# Reviewing edits to a nanobody against ClpS

The binder covered a surface made of a loop and parts of two helices on a bacterial ClpS core domain-containing protein. The starting design was a 125-residue nanobody that reached this surface with all three CDR loops. The structures and binding effects described here, however believable, were computed and not measured.

Target sequence: MDADGEKSLILHNDNVNTFQFVIESLIDVCKHTTEQAEQCAYLVHYKGKCDVKQGSFDFLRPMRHELVERGLNATID

Starting nanobody: QVQLQESGGGLVQPGGSLRLSCAASGFSVYLAAMGWFRQAPGKEREFVAASHGLLGSTNYADSVKGRFTISTDNAKNTVYLQMNSLNSGDTAVYYCAADERFSPRLTILEAYEYWGQGTQVTVSS

In silico complex, binder last:
């Protein structure tokens, strides 16, 4: 089974983490620039979610795992 | 670690102006909801003004719209409240507050985690 079609790593809103922590995590884990991470945090707040990285499931899985270990709400779809 | 220090309060005549400052440390004011609240003697603490730098939002209580302006200086990590056309109803202790959470509620007193010690503003003839 070829499950390597392009997937999206999605960050969802929460009311526990700080903007600074979210932005630092996106930079560290997803390799965002500061501007990318701020834009994503803005979108997560206003739209409830943001696509923060694209790639195969195997590429995204360790990123999702790390975001979840940090207490963020991240999914792959 | 997180500290908020208000300054700039004092005695002012009706119709006068005053600028309050709130110096913040331990977090970035740009990434937080920054609010001003006030408490008059015998009354509950009430919302005055708030803003969020990243989100670009600003809110004022109806009683101060057009007279008060909230602003920030990110380089100094400081938030200001410019108060014009002061009247006796503005006499209160003014508090700076901050909420760093990802889903801020700018006008809701209970949403703010960090508070300064307050600065007294007294409007008298």

Numbering is sequential along each chain and follows no antibody scheme. The target's loop ran from Asn13 to Thr18, one helix presented Phe19, Gln20, Val22 and Ile23, and the other presented Glu38, Ala41, Tyr42, Val44, His45 and Tyr46. Each variant was made from the running best and compared with it.

## F102M and A111G

Both edits fell in CDR3. The binder's Phe102 lay against the target's Asn13, Phe19, Val22, Ala41 and Val44, with backbone hydrogen bonds to Asn17 and His45, while Ala111 made no lasting contact. In the computational screen, the pair was predicted to strengthen binding, and it became the running best.

Met102 kept the hydrogen bonds and hydrophobic partners, trading Asn13 for the target's Thr18. Gly111 stayed clear of the target. The binder's Ser103 lost a hydrogen bond to the target's Asp14 backbone, and Pro104 lost contact with Phe19. Flexible methionine may have fitted this pocket better than a rigid ring, but neither edit was tested alone.

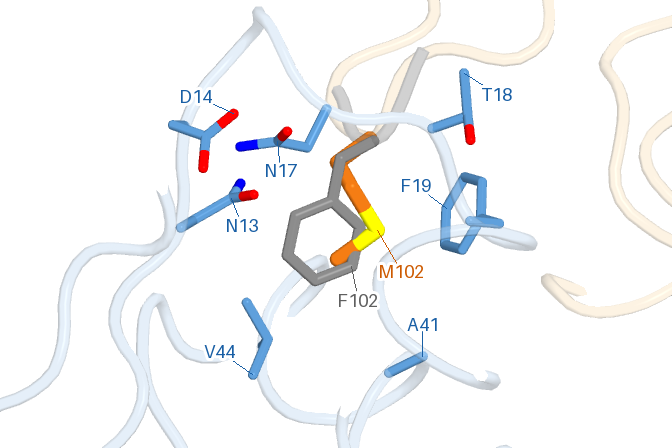
F102M near the target's Phe19, Ala41 and Val44, with the old side chain gray, the new one orange and target residues blue. Here and below, any dashes link polar atoms that lie close in one sampled model; the text goes by what most predictions agree on, which may be fewer bonds.

## L55Q

The binder's Leu55, in CDR2, rested against the target's Phe19, Tyr42, His45 and Tyr46, and made a backbone hydrogen bond to Tyr46. In the model, L55Q appeared to leave the binder much worse at binding.

No reliable bound structure emerged. Glutamine's polar amide was probably a poor substitute for leucine's nonpolar tip among these rings.

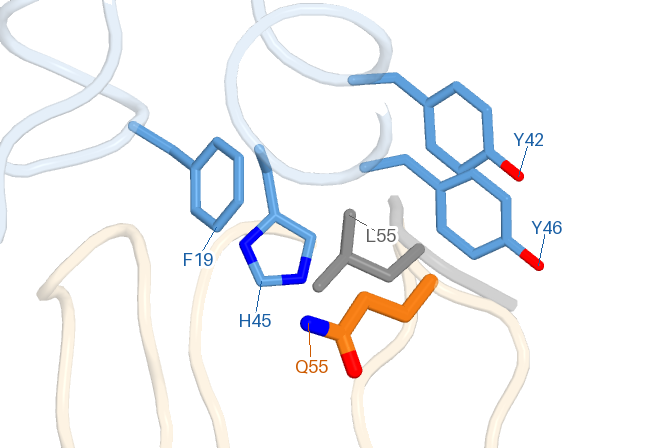
L55Q with the target's Phe19, Tyr42, His45 and Tyr46.

## E100L and P104Y

In CDR3, Glu100 touched the target's Thr18 and shared a main-chain hydrogen bond with Phe19, while Pro104 leaned on the target's His45. With these edits, predicted affinity fell.

Both new residues kept those contacts, but hydrogen bonds from the binder's Leu55 to Tyr46 and Ser103 to Asn13 disappeared, as did Met102's contact with Thr18. Losing a rigid proline may have loosened the loop, although either edit could have been responsible.

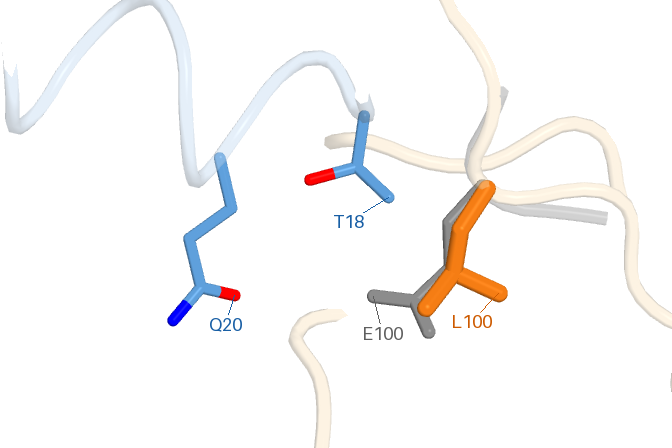
E100L with the target's Thr18 and Gln20.

## S103D

The binder's Ser103, in CDR3, was hydrogen-bonded to the target's Asn13. The screen predicted that S103D would leave binding about unchanged, and the running best stood.

Asp103 gave up that bond and settled against the target's Asn15. Either the bond contributed little or the new contact made up for it.

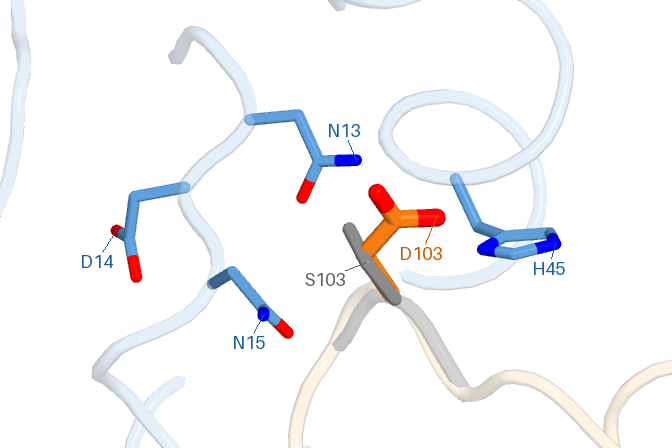
S103D with the target's Asn13, Asp14, Asn15 and His45.

## L31F

The binder's Leu31, in CDR1, sat against the target's Gln20 and Ile23. In the model, L31F appeared to make a far poorer binder.

Phe31 touched the same residues, so the contacts did not explain the drop. The larger, flat ring may have fitted the helix surface less well.

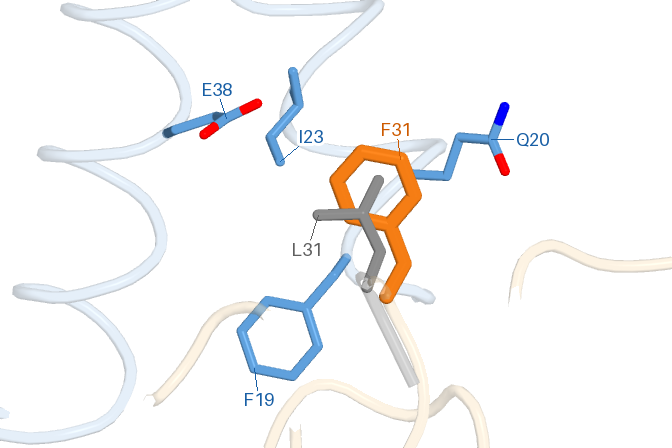
L31F with the target's Phe19, Gln20, Ile23 and Glu38.

## M102K

The binder's Met102 nestled among the target's Thr18, Phe19, Val22, Ala41 and Val44, with backbone hydrogen bonds to Asn17 and His45. When it became lysine, predicted affinity fell steeply.

Lys102 formed a salt bridge with the target's Asp14 and hydrogen bonds to Asn13 and the Asp14 backbone, but left Val22, Ala41 and Val44. The binder also lost main-chain bonds to Asn17 and Phe19, Ser103's bond to Asn13 and Leu55's contact with Tyr42. The new polar contacts apparently could not repay the loss of the hydrophobic packing that both phenylalanine and methionine had supplied.

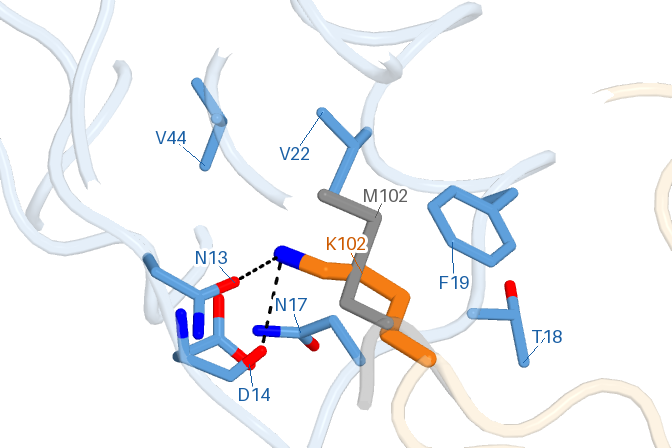
M102K with the target's Asn13, Asp14, Phe19, Val22 and Val44.

## L31I

This variant returned to the binder's Leu31, which met the target's Gln20 and Ile23. In the screen, L31I was predicted to weaken binding greatly.

Ile31 kept both partners and added the target's Phe19, so more contact did not mean a better outcome. Taken with L31F, this suggested a need for leucine's particular shape, since neither a ring nor a branch nearer the backbone served as well.

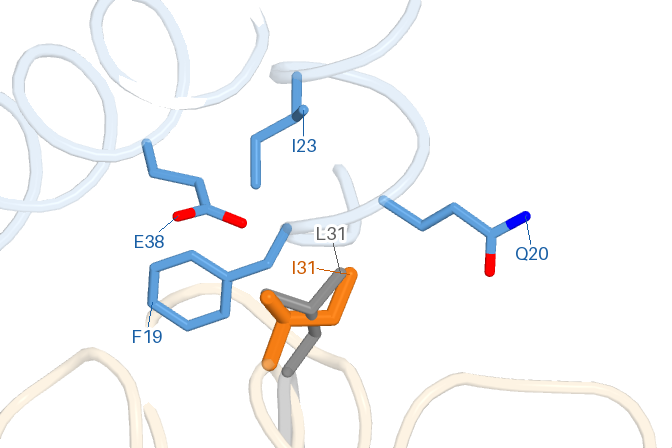
L31I with the target's Phe19, Gln20, Ile23 and Glu38.

## Y30D

The binder's Tyr30, in CDR1, only grazed the target's Glu38. In the model, Y30D appeared to leave binding far weaker.

Asp30 made no lasting contact, and so small a loss hardly explained the result. A negative charge near Glu38 may have been unfavorable, or the tyrosine may have supported the shape of CDR1.

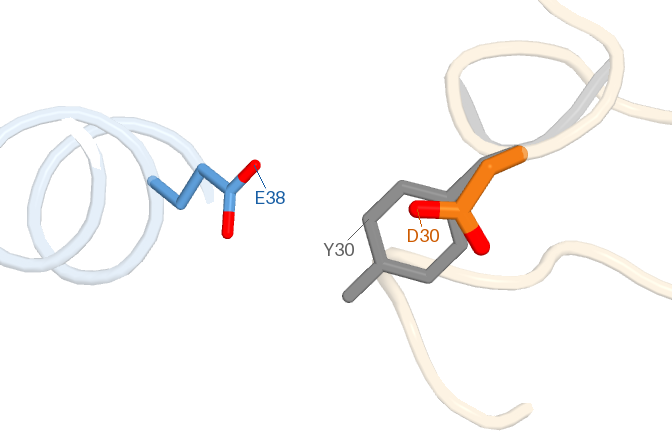
Y30D with the target's Glu38.

## Y30Q and L55I

The binder's Tyr30 brushed the target's Glu38, while Leu55 lay among Phe19, Tyr42, His45 and Tyr46. With both replaced, predicted affinity dropped sharply.

The model could not place this variant with confidence. Neither edit added a charge, so losing the tyrosine ring or changing leucine's shape may have sufficed, but their effects could not be separated.

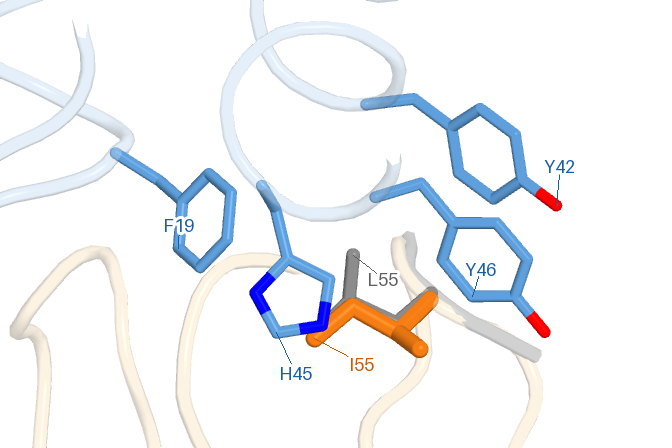
L55I with the target's Phe19, Tyr42, His45 and Tyr46.

## S57K

The binder's Ser57, in CDR2, made only glancing contact with the target's Tyr46. The screen predicted that S57K would strengthen binding, and this variant became the running best.

Lys57 lay along Tyr46 and hydrogen-bonded to the target's His45. Its length probably helped, offering a hydrocarbon stretch to the ring and an amine able to reach a partner that serine could not.

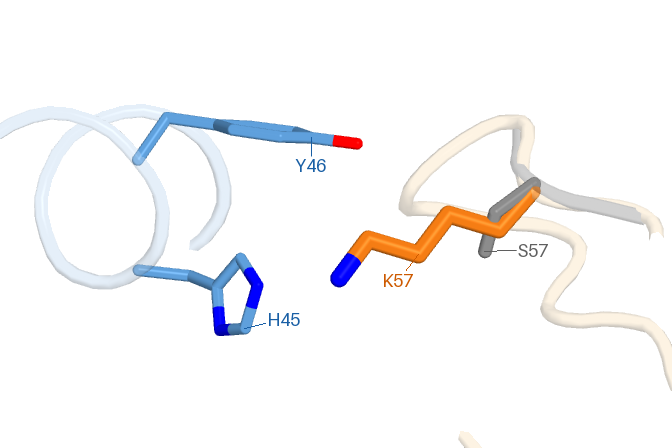
S57K with the target's His45 and Tyr46.

## L54E

The binder's Leu54, in CDR2, contacted the target's Phe19 and Glu38. In the model, L54E appeared to leave the binder much less able to bind.

There was no dependable complex to inspect. Glutamate would likely have removed nonpolar cover from Phe19 while bringing a like charge close to Glu38.

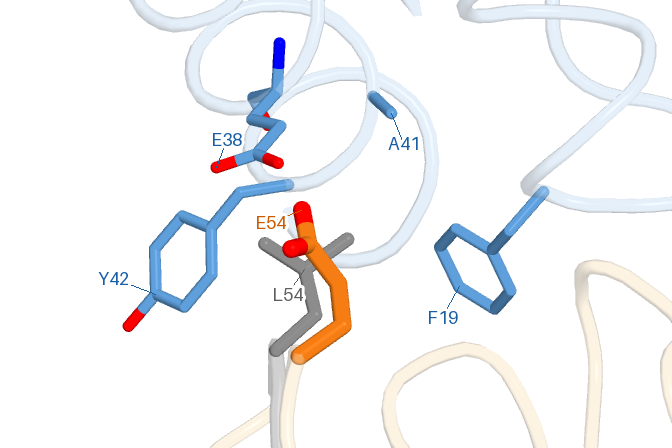
L54E with the target's Phe19, Glu38, Ala41 and Tyr42.

## L55R

The binder's Leu55 still lay against the target's Phe19, Tyr42, His45 and Tyr46. On changing it to arginine, predicted affinity fell a long way.

Again the binding mode was uncertain. Arginine can stack on aromatic rings, but every variant replacing Leu55 had fared badly, suggesting that this site suited a compact, nonpolar side chain of leucine's shape.

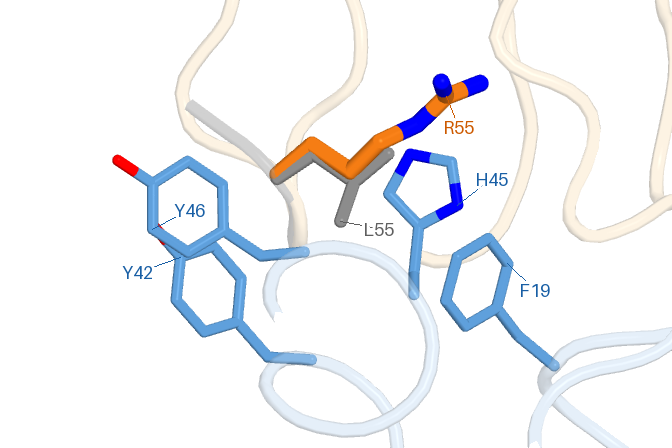
L55R with the target's Phe19, Tyr42, His45 and Tyr46.

## D99N and L109E

Neither Asp99 nor Leu109, both in the binder's CDR3, made persistent contact with the target. In the screen, the pair of edits was predicted to weaken binding.

The new residues also stayed off the target, though the binder's Leu55 lost touch with Tyr42. Any effect was presumably indirect, perhaps through loop shape or the added negative character at position 109.

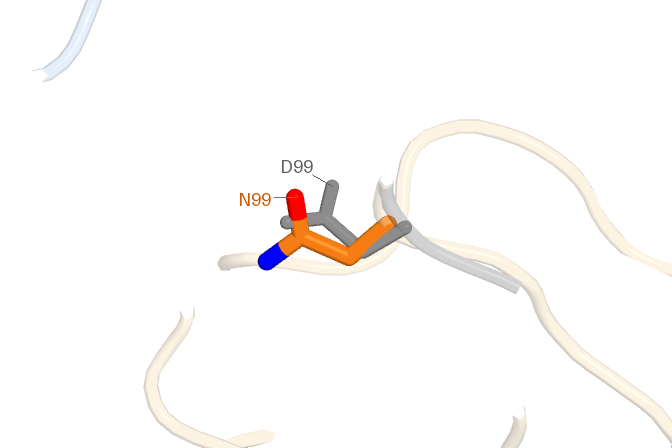
D99N, with no target residue near enough to be drawn.

## D99N

Here only Asp99, which had no regular partner on the target, was changed. In the model, D99N appeared to leave the binder no better or worse at binding, and it was not carried forward.

Asn99 remained out of contact, while the binder's Arg101 gained a hydrogen bond to the target's Val16 backbone. This pointed to L109E, alone or in combination, as the cause of the preceding decline.

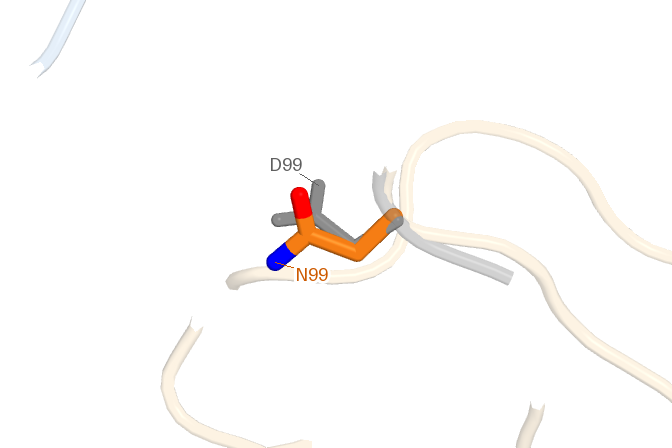
D99N as a single edit, with no target residue close enough to show.

## F27W and R101Y

The binder's Phe27, in CDR1, skimmed the target's Gln20, and Arg101, in CDR3, lightly touched the stretch from Asn15 to Phe19. With these edits, predicted affinity fell markedly.

Trp27 still only skimmed Gln20. Tyr101 pressed against the target's Val16, Asn17 and Thr18, while the binder's Met102 lost Thr18. The contacts did not account for so large a drop. Extra bulk in CDR1 or the lost positive charge might have mattered, but neither edit was isolated.

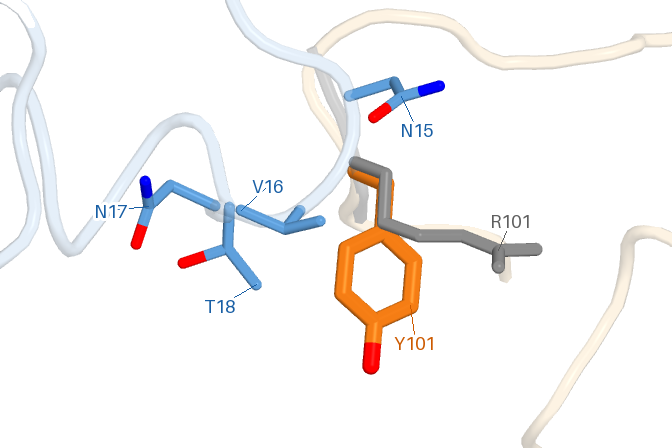
R101Y with the target's Asn15, Val16, Asn17 and Thr18.

## I108V

The binder's Ile108, in CDR3, had no sustained contact with the target. The screen predicted essentially unchanged binding for I108V, and the running best was kept.

Val108 likewise stayed away, although the binder's Ser103 gained contact with the target's Asn15. Trimming a methyl group off the interface seemed to matter little.

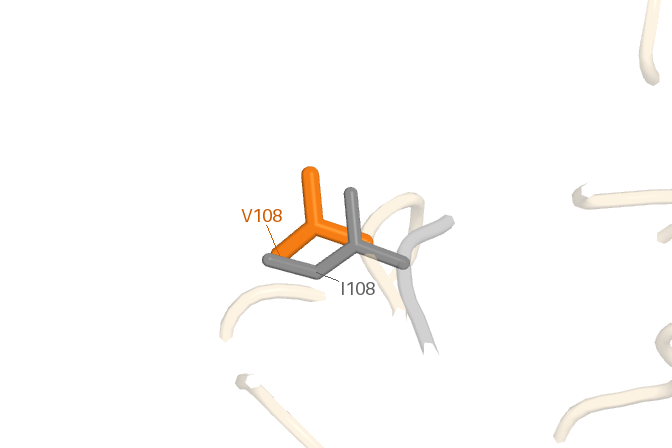
I108V, with no target residue within drawing range.

## The overall best design

The best design carried F102M, A111G and S57K. It was predicted to bind far better than the starting nanobody, with moderate confidence in the modelled interface.

Final sequence: QVQLQESGGGLVQPGGSLRLSCAASGFSVYLAAMGWFRQAPGKEREFVAASHGLLGKTNYADSVKGRFTISTDNAKNTVYLQMNSLNSGDTAVYYCAADERMSPRLTILEGYEYWGQGTQVTVSS

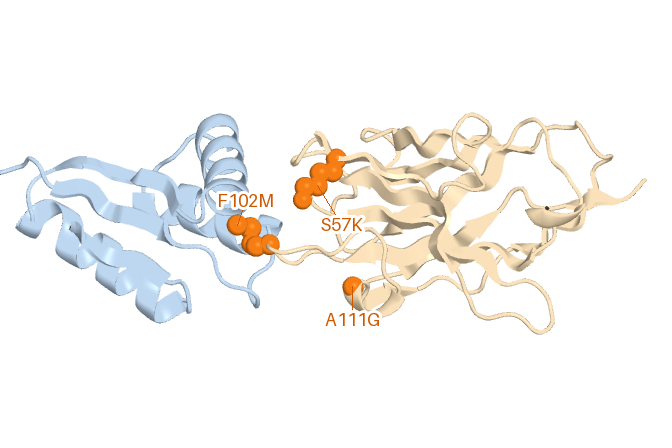
The whole final complex, with the target pale blue, the binder pale orange and side chains that differ from the start as orange spheres.

## What this target wants from a binder

The predictions favored nonpolar cover around the target's Phe19. The binder's position 102 suited a hydrophobic side chain reaching Val22, Ala41 and Val44, with methionine in the best design. Leucine was preferred at 31 against Gln20 and Ile23, at 54 between Phe19 and Glu38, and at 55 among the aromatic rings. The binder's His52 also met Phe19 but was never varied.

Around that core, the predictions favored a long lysine at 57 to reach His45 and Tyr46, and the best design retained backbone hydrogen bonds from positions 55, 100 and 102. Position 103 accepted serine or aspartate, and conservative edits at 99 and 108 made little difference.

The predictions argued against polar or charged side chains at 54, 55 and 102, even one that gained a salt bridge, and against other hydrophobic shapes at 31. They also favored keeping Tyr30 despite its light contact. On the weaker evidence of paired edits, Phe27, Glu100, Arg101, Pro104 and Leu109 were best left alone.